Substitutions in a nanobody designed against a polyketide cyclase

Target, a polyketide cyclase from Alphaproteobacteria: MTIKLPKAIEAYFEADRTGSPDAIAATFTENGAVKDKGKTHKGREAIHAWMADEAQQYSYTVEPFLITTENGKTQVTAHAAGDFPGSPIDLRFFFVLASDKVADWRSPYDTVS

Starting nanobody (VHH): EVQLVESGGGLVQPGGSLRLSCVGSGRFDRVNAVGWYRQAPGQEPEFLARITSSGRTNYADSVKGRFTISRDLAKSTVYLQMDYLKPEDTAVYYCNAEINRFQPDAWGQGTQVTVSS

The two are predicted to dock like this:
């Protein structure tokens, strides 16, 4: 059973499967931000650079199965499975959307209270 | 599994230099970034320097111009060259690896640096 995702989030996960820095950056607004591991990468150029530094050492799938939205913030829970250590794992991703694009993306390992 | 071992710490006089080493094992050559942090007693950990898989570097303002991070891919080792050391640089220094966005960072056990007369 496929859950329904906002168009912007669906596009993000589709781009993520390709591993293309250009494709991932294009799913964000012009001034969109990635918050990962205590660091902020703002703007499509910075997001492209962030993804280009990402090591492509594992084969995996990421399948969203739960979405909740509170106070304009969207949390998506996805099942990640592959040949990485600790597989399988459920991960929570945090999105803020604008204009059918991702305005803010926060990794499950960013510092969040 | 990525494992990190720091070495090169010790006692040094003010104005001196040390080079710390972080030797990695496992898929160390495939991590997104490797960096150095330090923590003095009673203080929060402080970011110092970072080198990415593409070779880009970032430095904290507090150490810019005195510390240099570098990488020897053939030896699976990242170095922190520390020059013009001051007593306030006294801390435990930790190597850190940013593996990928799906996994928590890897950390070494730390190496003590003491800057004192």
């Amino acid at each position: 059973m496929t859950i329904k995702l906002p168009k912007a989030i669906e596009a993000y996960f589709e781009a993520d499967r390709t591993g293309s820095p250009d494709a991932i950056a294009a799913t964000f607004t012009e001034n969109g931000a990635v918050k990962d591991k205590g660091k902020t990468h703002k703007g499509r150029e910075a997001i492209h650079a962030w993804m280009a530094d990402e090591a492509q050492q594992y084969s995996y799938t990421v399948e969203p199965f739960l979405i909740t939205t509170e106070n304009g913030k969207t949390q998506v829970t996805a099942h990640a499975a592959g040949d990485f250590p600790g597989s399988p794992i459920d991960l929570r991703f945090f999105f803020v959307l604008a204009s059918d694009k991702v305005a803010d993306w926060r990794s499950p390992y960013d510092t969040v209270s | 599994e990525v494992q990190l071992v720091e070495s090169g710490g010790g006692l040094v006089q003010p104005g001196g230099s040390l080079r710390l080493s972080c030797v990695g094992s496992g898929r160390f050559d495939r991590v997104n970034a490797v960096g150095w942090y330090r923590q003095a007693p009673g203080q929060e950990p402080e970011f110092l320097a970072r080198i990415t898989s593409s070779g880009r570097t970032n430095y904290a303002d507090s150490v810019k111009g005195r510390f240099t991070i570098s990488r020897d891919l053939a030896k699976s080792t990242v170095y922190l060259q520390m020059d013009y050391l001051k007593p306030e640089d006294t801390a435990v220094y930790y190597c850190n690896a940013e593996i990928n966005r799906f996994q928590p960072d890897a950390w070494g056990q730390g190496t003590q640096v003491t800057v004192s007369s």

Numbering is sequential along each chain and follows no antibody scheme. The site on the target includes a helical stretch around Asp53 and Glu54, the adjoining Gln57 and Tyr58, a basic patch at Lys37 and Lys39, and a hydrophobic pocket lined by Tyr60, Val62, Leu91 and Phe93. All structures and binding effects here are computed, not measured, and may be mistaken. Each variant is made from the best design so far and compared with it, and substitutions always refer to the binder.

Binding with N32P, in CDR1, is predicted to hold. Binder Asn32 hydrogen-bonds to target Glu54 and the backbone of Ala55, whereas proline packs against target Asp53, Glu54 and Gln57. The new packing may offset the lost bonds. The starting design is kept.

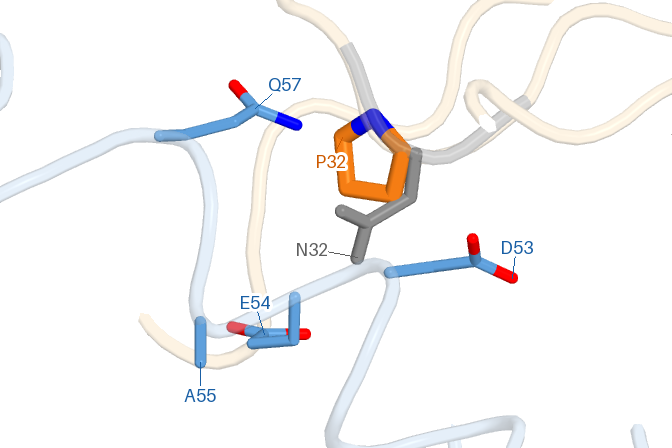
N32P near target Asp53, Glu54, Ala55 and Gln57, with the old side chain in gray, the new one in orange and target residues in blue. Throughout, dashed lines are the polar contacts of just the one model drawn; some don't hold up in repeat predictions, and the text doesn't count them.

In the R101E variant, predicted recognition of the target is poorer. Arg101, in the binder's CDR3, forms a salt bridge with target Asp16, hydrogen-bonds to Tyr60 and lies against Trp50, Met51 and Glu54. With glutamate, the complex cannot be modelled reliably. A negative charge near the target's acidic groups is a likely cause, and arginine stays.

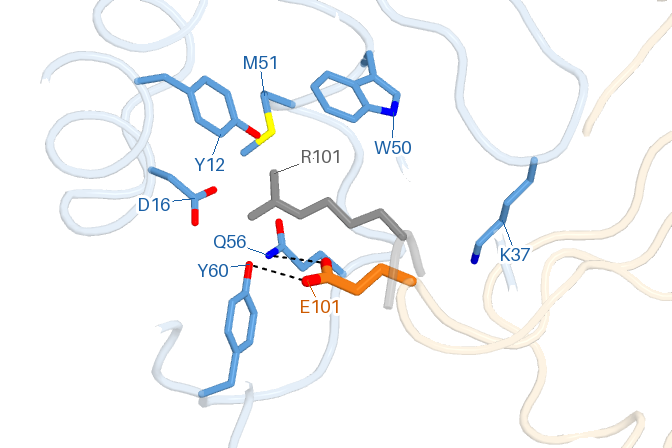
R101E with target Tyr12, Asp16, Trp50, Met51 and Tyr60.

The variant combining R27T and R56N gives a predicted loss of affinity. Binder Arg27, in CDR1, rests on target Gln57 and Tyr58 and bonds to the Gln57 backbone, while binder Arg56, in CDR2, pairs with target Asp53. No dependable binding mode emerges, and neither substitution can be blamed individually. Both are dropped.

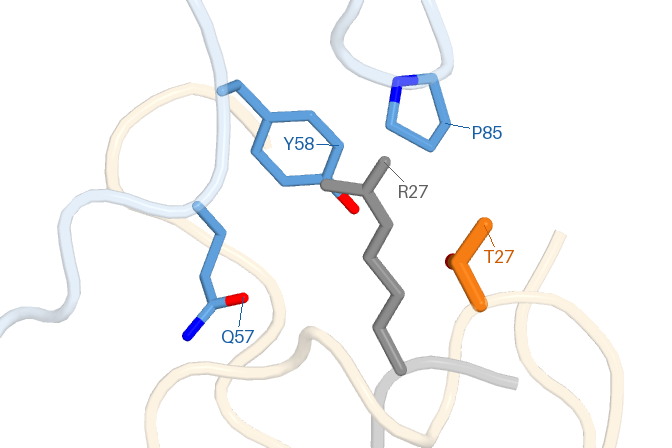
R27T with target Gln57, Tyr58 and Pro85.

F102Y, in CDR3, is not expected to move binding to the target. Binder Phe102 occupies the hydrophobic pocket, and its backbone bonds to target Tyr109. Tyrosine keeps that bond and the packing on target Tyr60, Leu91 and Phe93, but not on Val62. The pocket appears to accept either ring, and phenylalanine is retained.

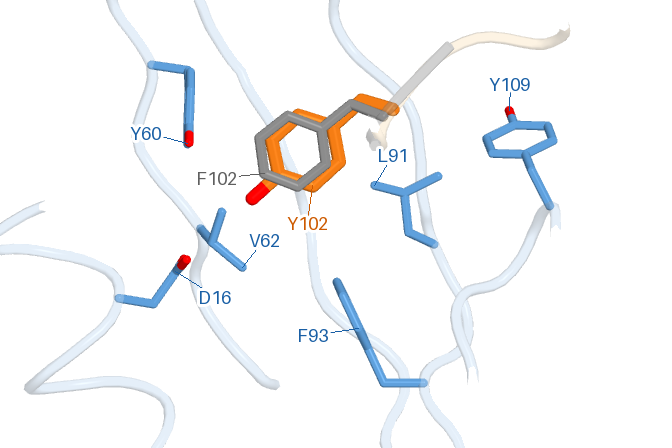
F102Y with target Tyr60, Val62, Leu91, Phe93 and Tyr109.

For the N100K variant, predicted binding deteriorates. Binder Asn100, in CDR3, makes a backbone hydrogen bond to target Lys37, and with lysine the binder's placement becomes uncertain. Lysine could in principle make the same bond, so that contact does not explain the loss. Asparagine stays.

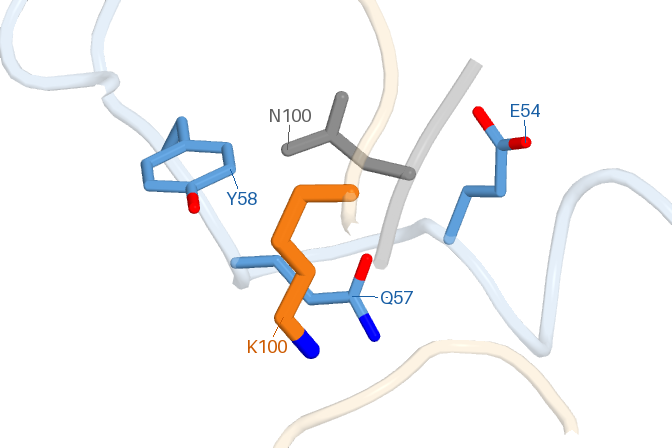
N100K with target Glu54, Gln57 and Tyr58.

Binding with R56S and I99V together is predicted to worsen. Serine cannot supply the salt bridge from binder Arg56 to target Asp53, and valine shortens a CDR3 residue that only grazes target Gln57. The resulting model is too uncertain to show new contacts or divide the responsibility. The pair is discarded.

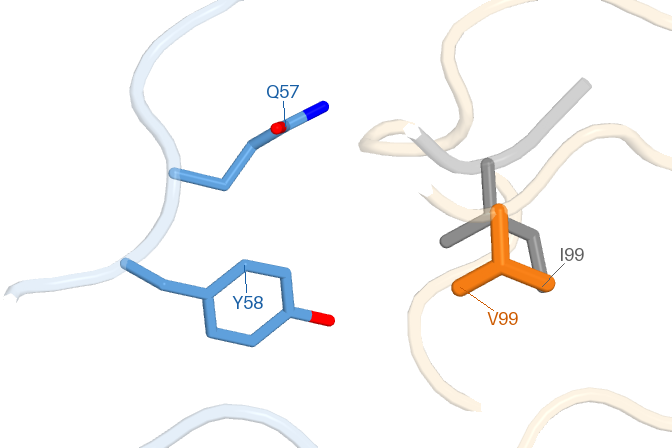
I99V with target Gln57 and Tyr58.

In the Q103S variant, predicted recognition of the target is far better. Binder Gln103, in CDR3, bonds through its backbone to target Lys37. Serine keeps this and adds a hydrogen bond to the backbone of target Pro85, which its short side chain seems well placed to reach. CDR1 also rearranges its contacts, with binder Arg27 now bonding to the backbone of target Asp83. This variant becomes the best design so far.

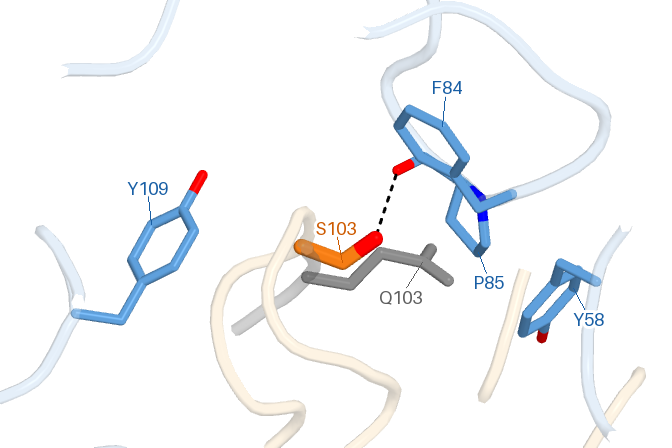
Q103S with target Tyr58, Phe84, Pro85 and Tyr109.

The variant combining R27Y and S53W gives a predicted loss of affinity. At binder position 27, a bond to the target's Asp83 backbone gives way to packing on Tyr58 and Pro85. At binder position 53, in CDR2, serine's bonds to target Asp53 and Gln57 give way to a bond to the Asp53 backbone and packing on Asp53, Gln56 and Gln57. Bulky rings may suit these polar surfaces poorly, but their effects cannot be separated. Neither is kept.

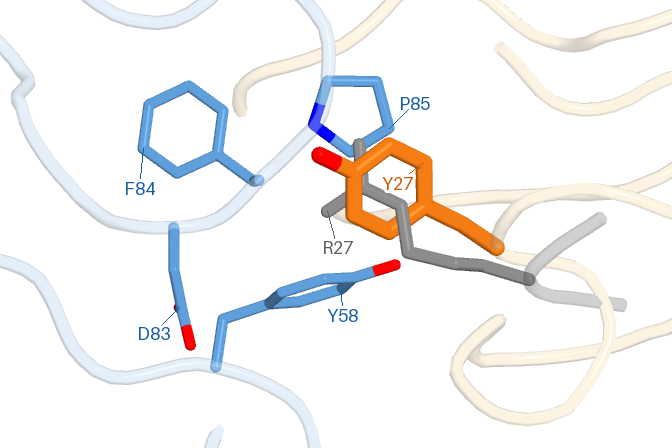
R27Y with target Tyr58, Asp83, Phe84 and Pro85.

E98Q, in CDR3, is expected to impair binding severely. Binder Glu98 forms a salt bridge with target Lys39, and the glutamine variant yields no trustworthy model of the complex. Glutamine has nearly the same shape but no charge, which suggests that the charge is what matters beside the target's lysines. Glutamate stays.

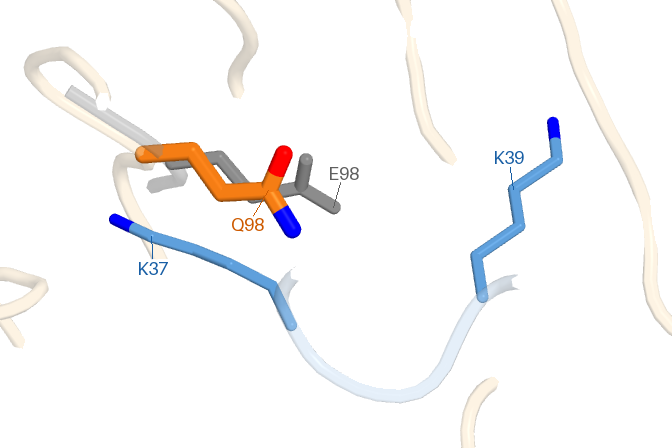
E98Q with target Lys37 and Lys39.

For the S53R variant, predicted binding improves. Binder Ser53 hydrogen-bonds to target Asp53 and Gln57, whereas arginine packs on Asp53 and bonds to the backbone of Ala52, Asp53 and Glu54. Carbonyl oxygens exposed near the end of a helix are good partners for a positively charged donor, which may explain the gain. Although binder Arg27 loses its bond to target Asp83, S53R joins Q103S in the best design so far.

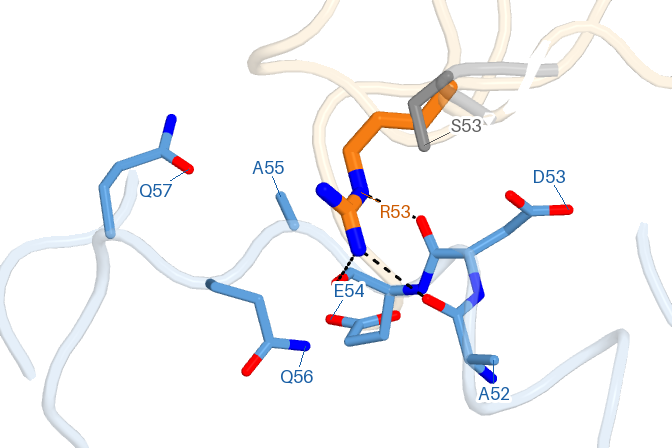
S53R with target Ala52, Asp53, Glu54 and Gln57.

Binding with N32R and S54L together is predicted to improve. Binder Arg32 replaces asparagine's hydrogen bonds with salt bridges to target Asp36 and Glu54, despite approaching the like charge of Lys37. Binder Leu54, in CDR2, gives up serine's side-chain bond to target Asp53, keeps the backbone bond, and packs on Ala52 and Asp53. Binder Arg27 also gains a salt bridge to target Asp83. Charge pairing and packing could each contribute, so the credit belongs to the pair, and both are carried forward.

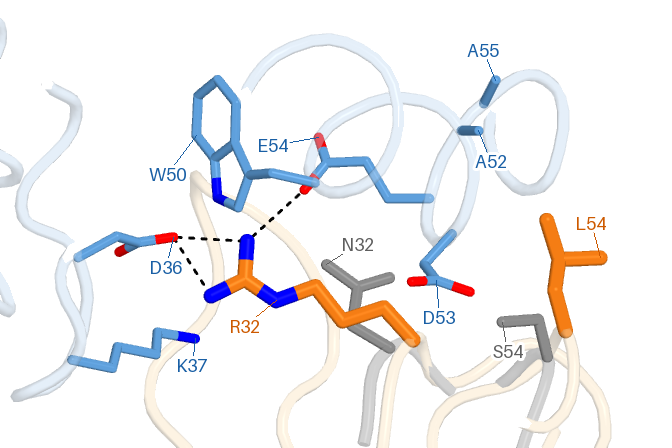
N32R and S54L with target Asp36, Lys37, Ala52, Asp53 and Glu54.

In the E98Y variant, predicted recognition of the target is poorer. Tyrosine hydrogen-bonds to target Asp36 and packs on Asp36 and Lys37, but glutamate's salt bridge to Lys39 is gone, as is the bond from binder Ser103 to target Lys37. As with glutamine, a neutral residue seems unable to stand in for the charge. Glutamate is retained.

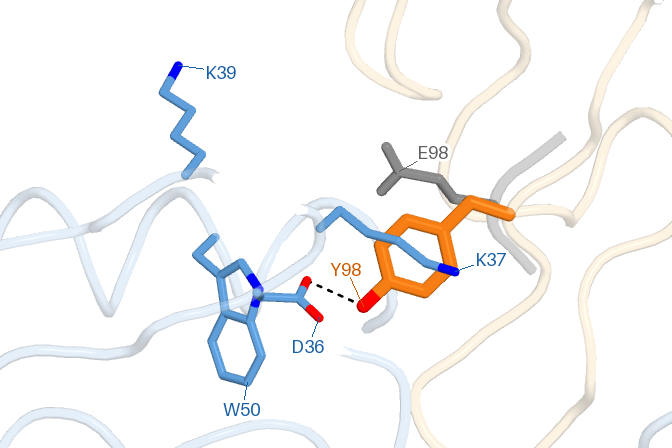
E98Y with target Asp36, Lys37, Lys39 and Trp50.

The S103M variant gives a predicted loss of affinity. Methionine keeps the backbone bond to target Lys37 but only packs against Pro85, to which serine hydrogen-bonds. The salt bridge from binder Arg27 to target Asp83 also disappears. Taken with the original glutamine, this suggests that a small donor fits better here than a long side chain, and serine stays.

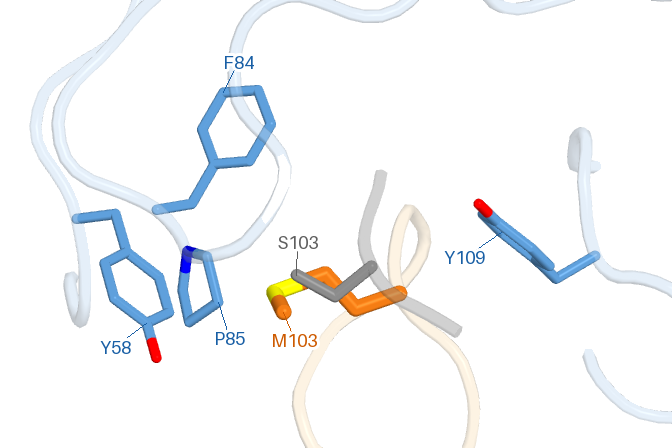
S103M with target Tyr58, Phe84, Pro85 and Tyr109.

R53G together with F102I is expected to impair binding severely. Glycine at binder position 53 loses arginine's bonds to the target helix and makes no lasting contact. Isoleucine at binder position 102 still touches target Tyr60, Phe84 and Leu91, but not Val62, Ala80 or Phe93, which phenylalanine reaches in the best design so far. The released helix and the underfilled pocket are both plausible causes, and the pair is rejected.

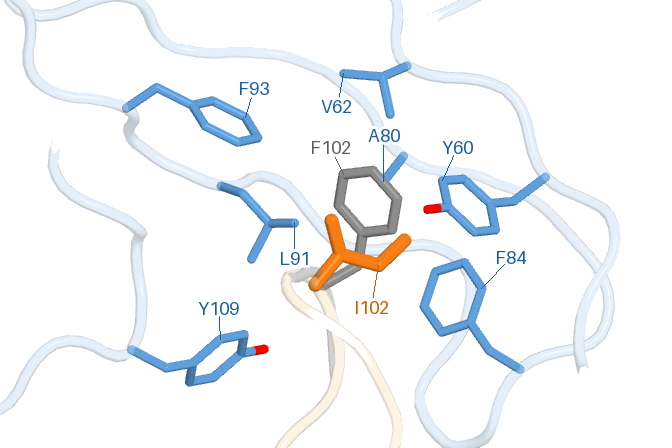
F102I with target Tyr60, Val62, Ala80, Phe84, Leu91 and Phe93.

For the R30Q variant, predicted binding persists essentially unchanged. Binder Arg30, in CDR1, bonds to the backbone of target Gln57 and packs on Gln57 and Tyr58. Glutamine keeps the bond without the packing, so neither the packing nor the charge appears essential. The substitution is not adopted.

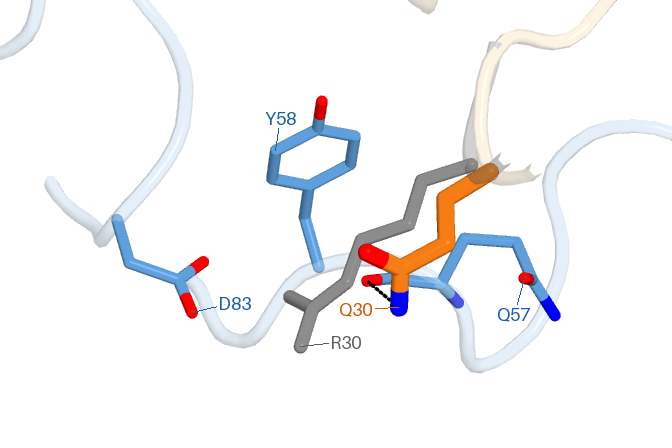
R30Q with target Gln57, Tyr58 and Asp83.

Binding with R53L is predicted to worsen. Leucine packs on target Gln57, as arginine does, and bonds to Asp53 through its own backbone. Its side chain, however, cannot donate hydrogen bonds to the backbone of target Ala52 and Asp53. Bulk alone seems insufficient here, and arginine stays.

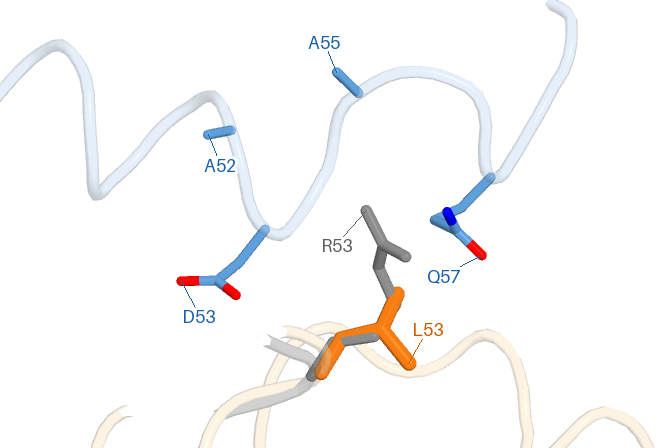
R53L with target Ala52, Asp53, Ala55 and Gln57.

In the N100P variant, predicted recognition of the target is far poorer. Binder Asn100 by now simply packs on target Glu54, and proline keeps this and adds Tyr58, while binder Ile99 trades its packing on Tyr58 for a backbone bond to target Lys37. These contacts do not account for so large a loss. Since lysine also fared poorly, asparagine may help to shape CDR3, and it is retained.

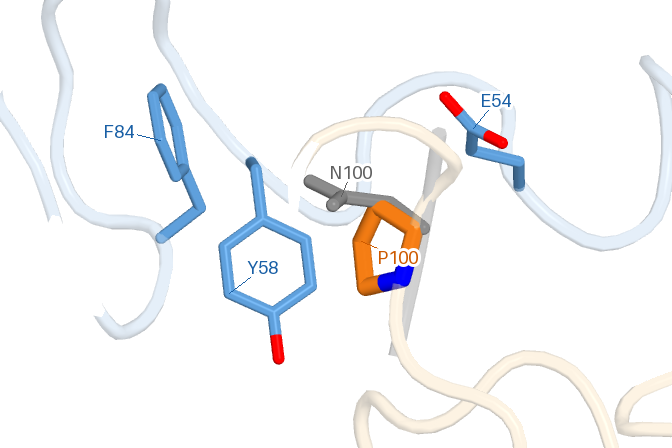
N100P with target Glu54, Tyr58 and Phe84.

The R30K variant gives a predicted affinity on a par with the best design so far. Lysine reproduces arginine's bond to the backbone of target Gln57 and its packing on Gln57 and Tyr58. As with glutamine, a flexible hydrogen-bond donor appears to suffice. Arginine remains in place.

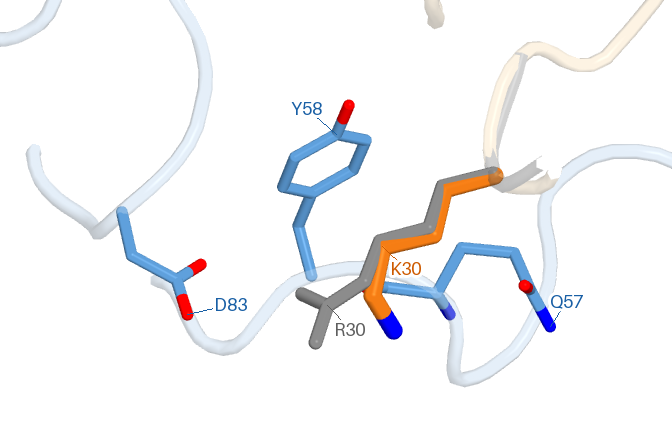
R30K with target Gln57, Tyr58 and Asp83.

R56S on its own is not expected to move binding to the target. Binder Arg56 forms a salt bridge with target Asp53 and both packs on and bonds to Ala49, while serine makes no stable contact. These interactions therefore seem dispensable in this design. The earlier loss with R56S and I99V may reflect the valine, or a greater reliance on Arg56 in the starting design. Arginine is kept.

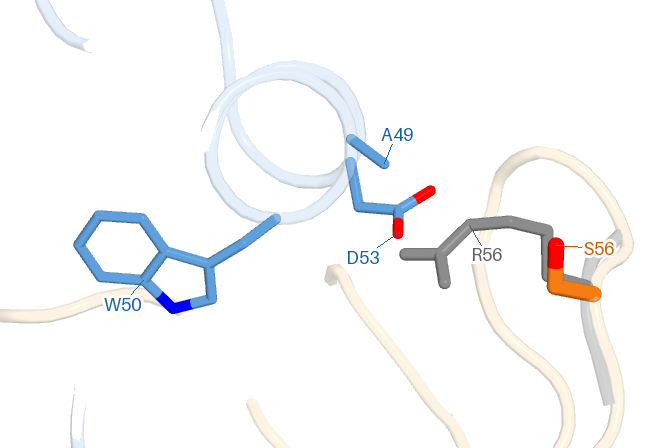
R56S with target Ala49, Trp50 and Asp53.

The best design overall carries N32R, S53R, S54L and Q103S. Its interface is modelled with confidence, and it is predicted to bind far better than the starting nanobody.

Final sequence: EVQLVESGGGLVQPGGSLRLSCVGSGRFDRVRAVGWYRQAPGQEPEFLARITRLGRTNYADSVKGRFTISRDLAKSTVYLQMDYLKPEDTAVYYCNAEINRFSPDAWGQGTQVTVSS

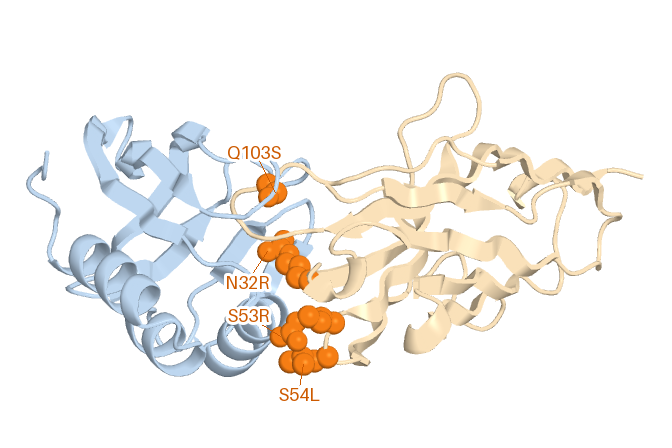
The whole final complex, with the target in pale blue, the binder in pale orange and side chains that differ from the start as orange spheres.

The predictions favor a binder whose CDR3 carries the core of the interface. They call for a negative charge at binder position 98 facing target Lys39, asparagine at 100, and arginine at 101 reaching target Asp16 and Glu54. Binder position 102 suits phenylalanine or tyrosine in the hydrophobic pocket, and 103 suits a small donor, serine, beside the backbone of target Pro85.

Around this core, the predictions favor arginine at binder position 53, bonding to the backbone of the target helix. They also favor binder Arg32, between target Asp36 and Glu54, together with binder Leu54 against the helix, although these were tested only as a pair. Binder position 30 accepts arginine, lysine or glutamine, and Arg56 appears optional in the final design. Binder Arg27, Ile99 and the ring at 102 were lost only in paired substitutions, each unfavorable, so keeping them is the cautious choice. The changes the predictions most clearly disfavor are neutralizing binder position 98, reversing the charge at 101, placing lysine or proline at 100, and replacing the donors at 53 or 103 with hydrophobic side chains.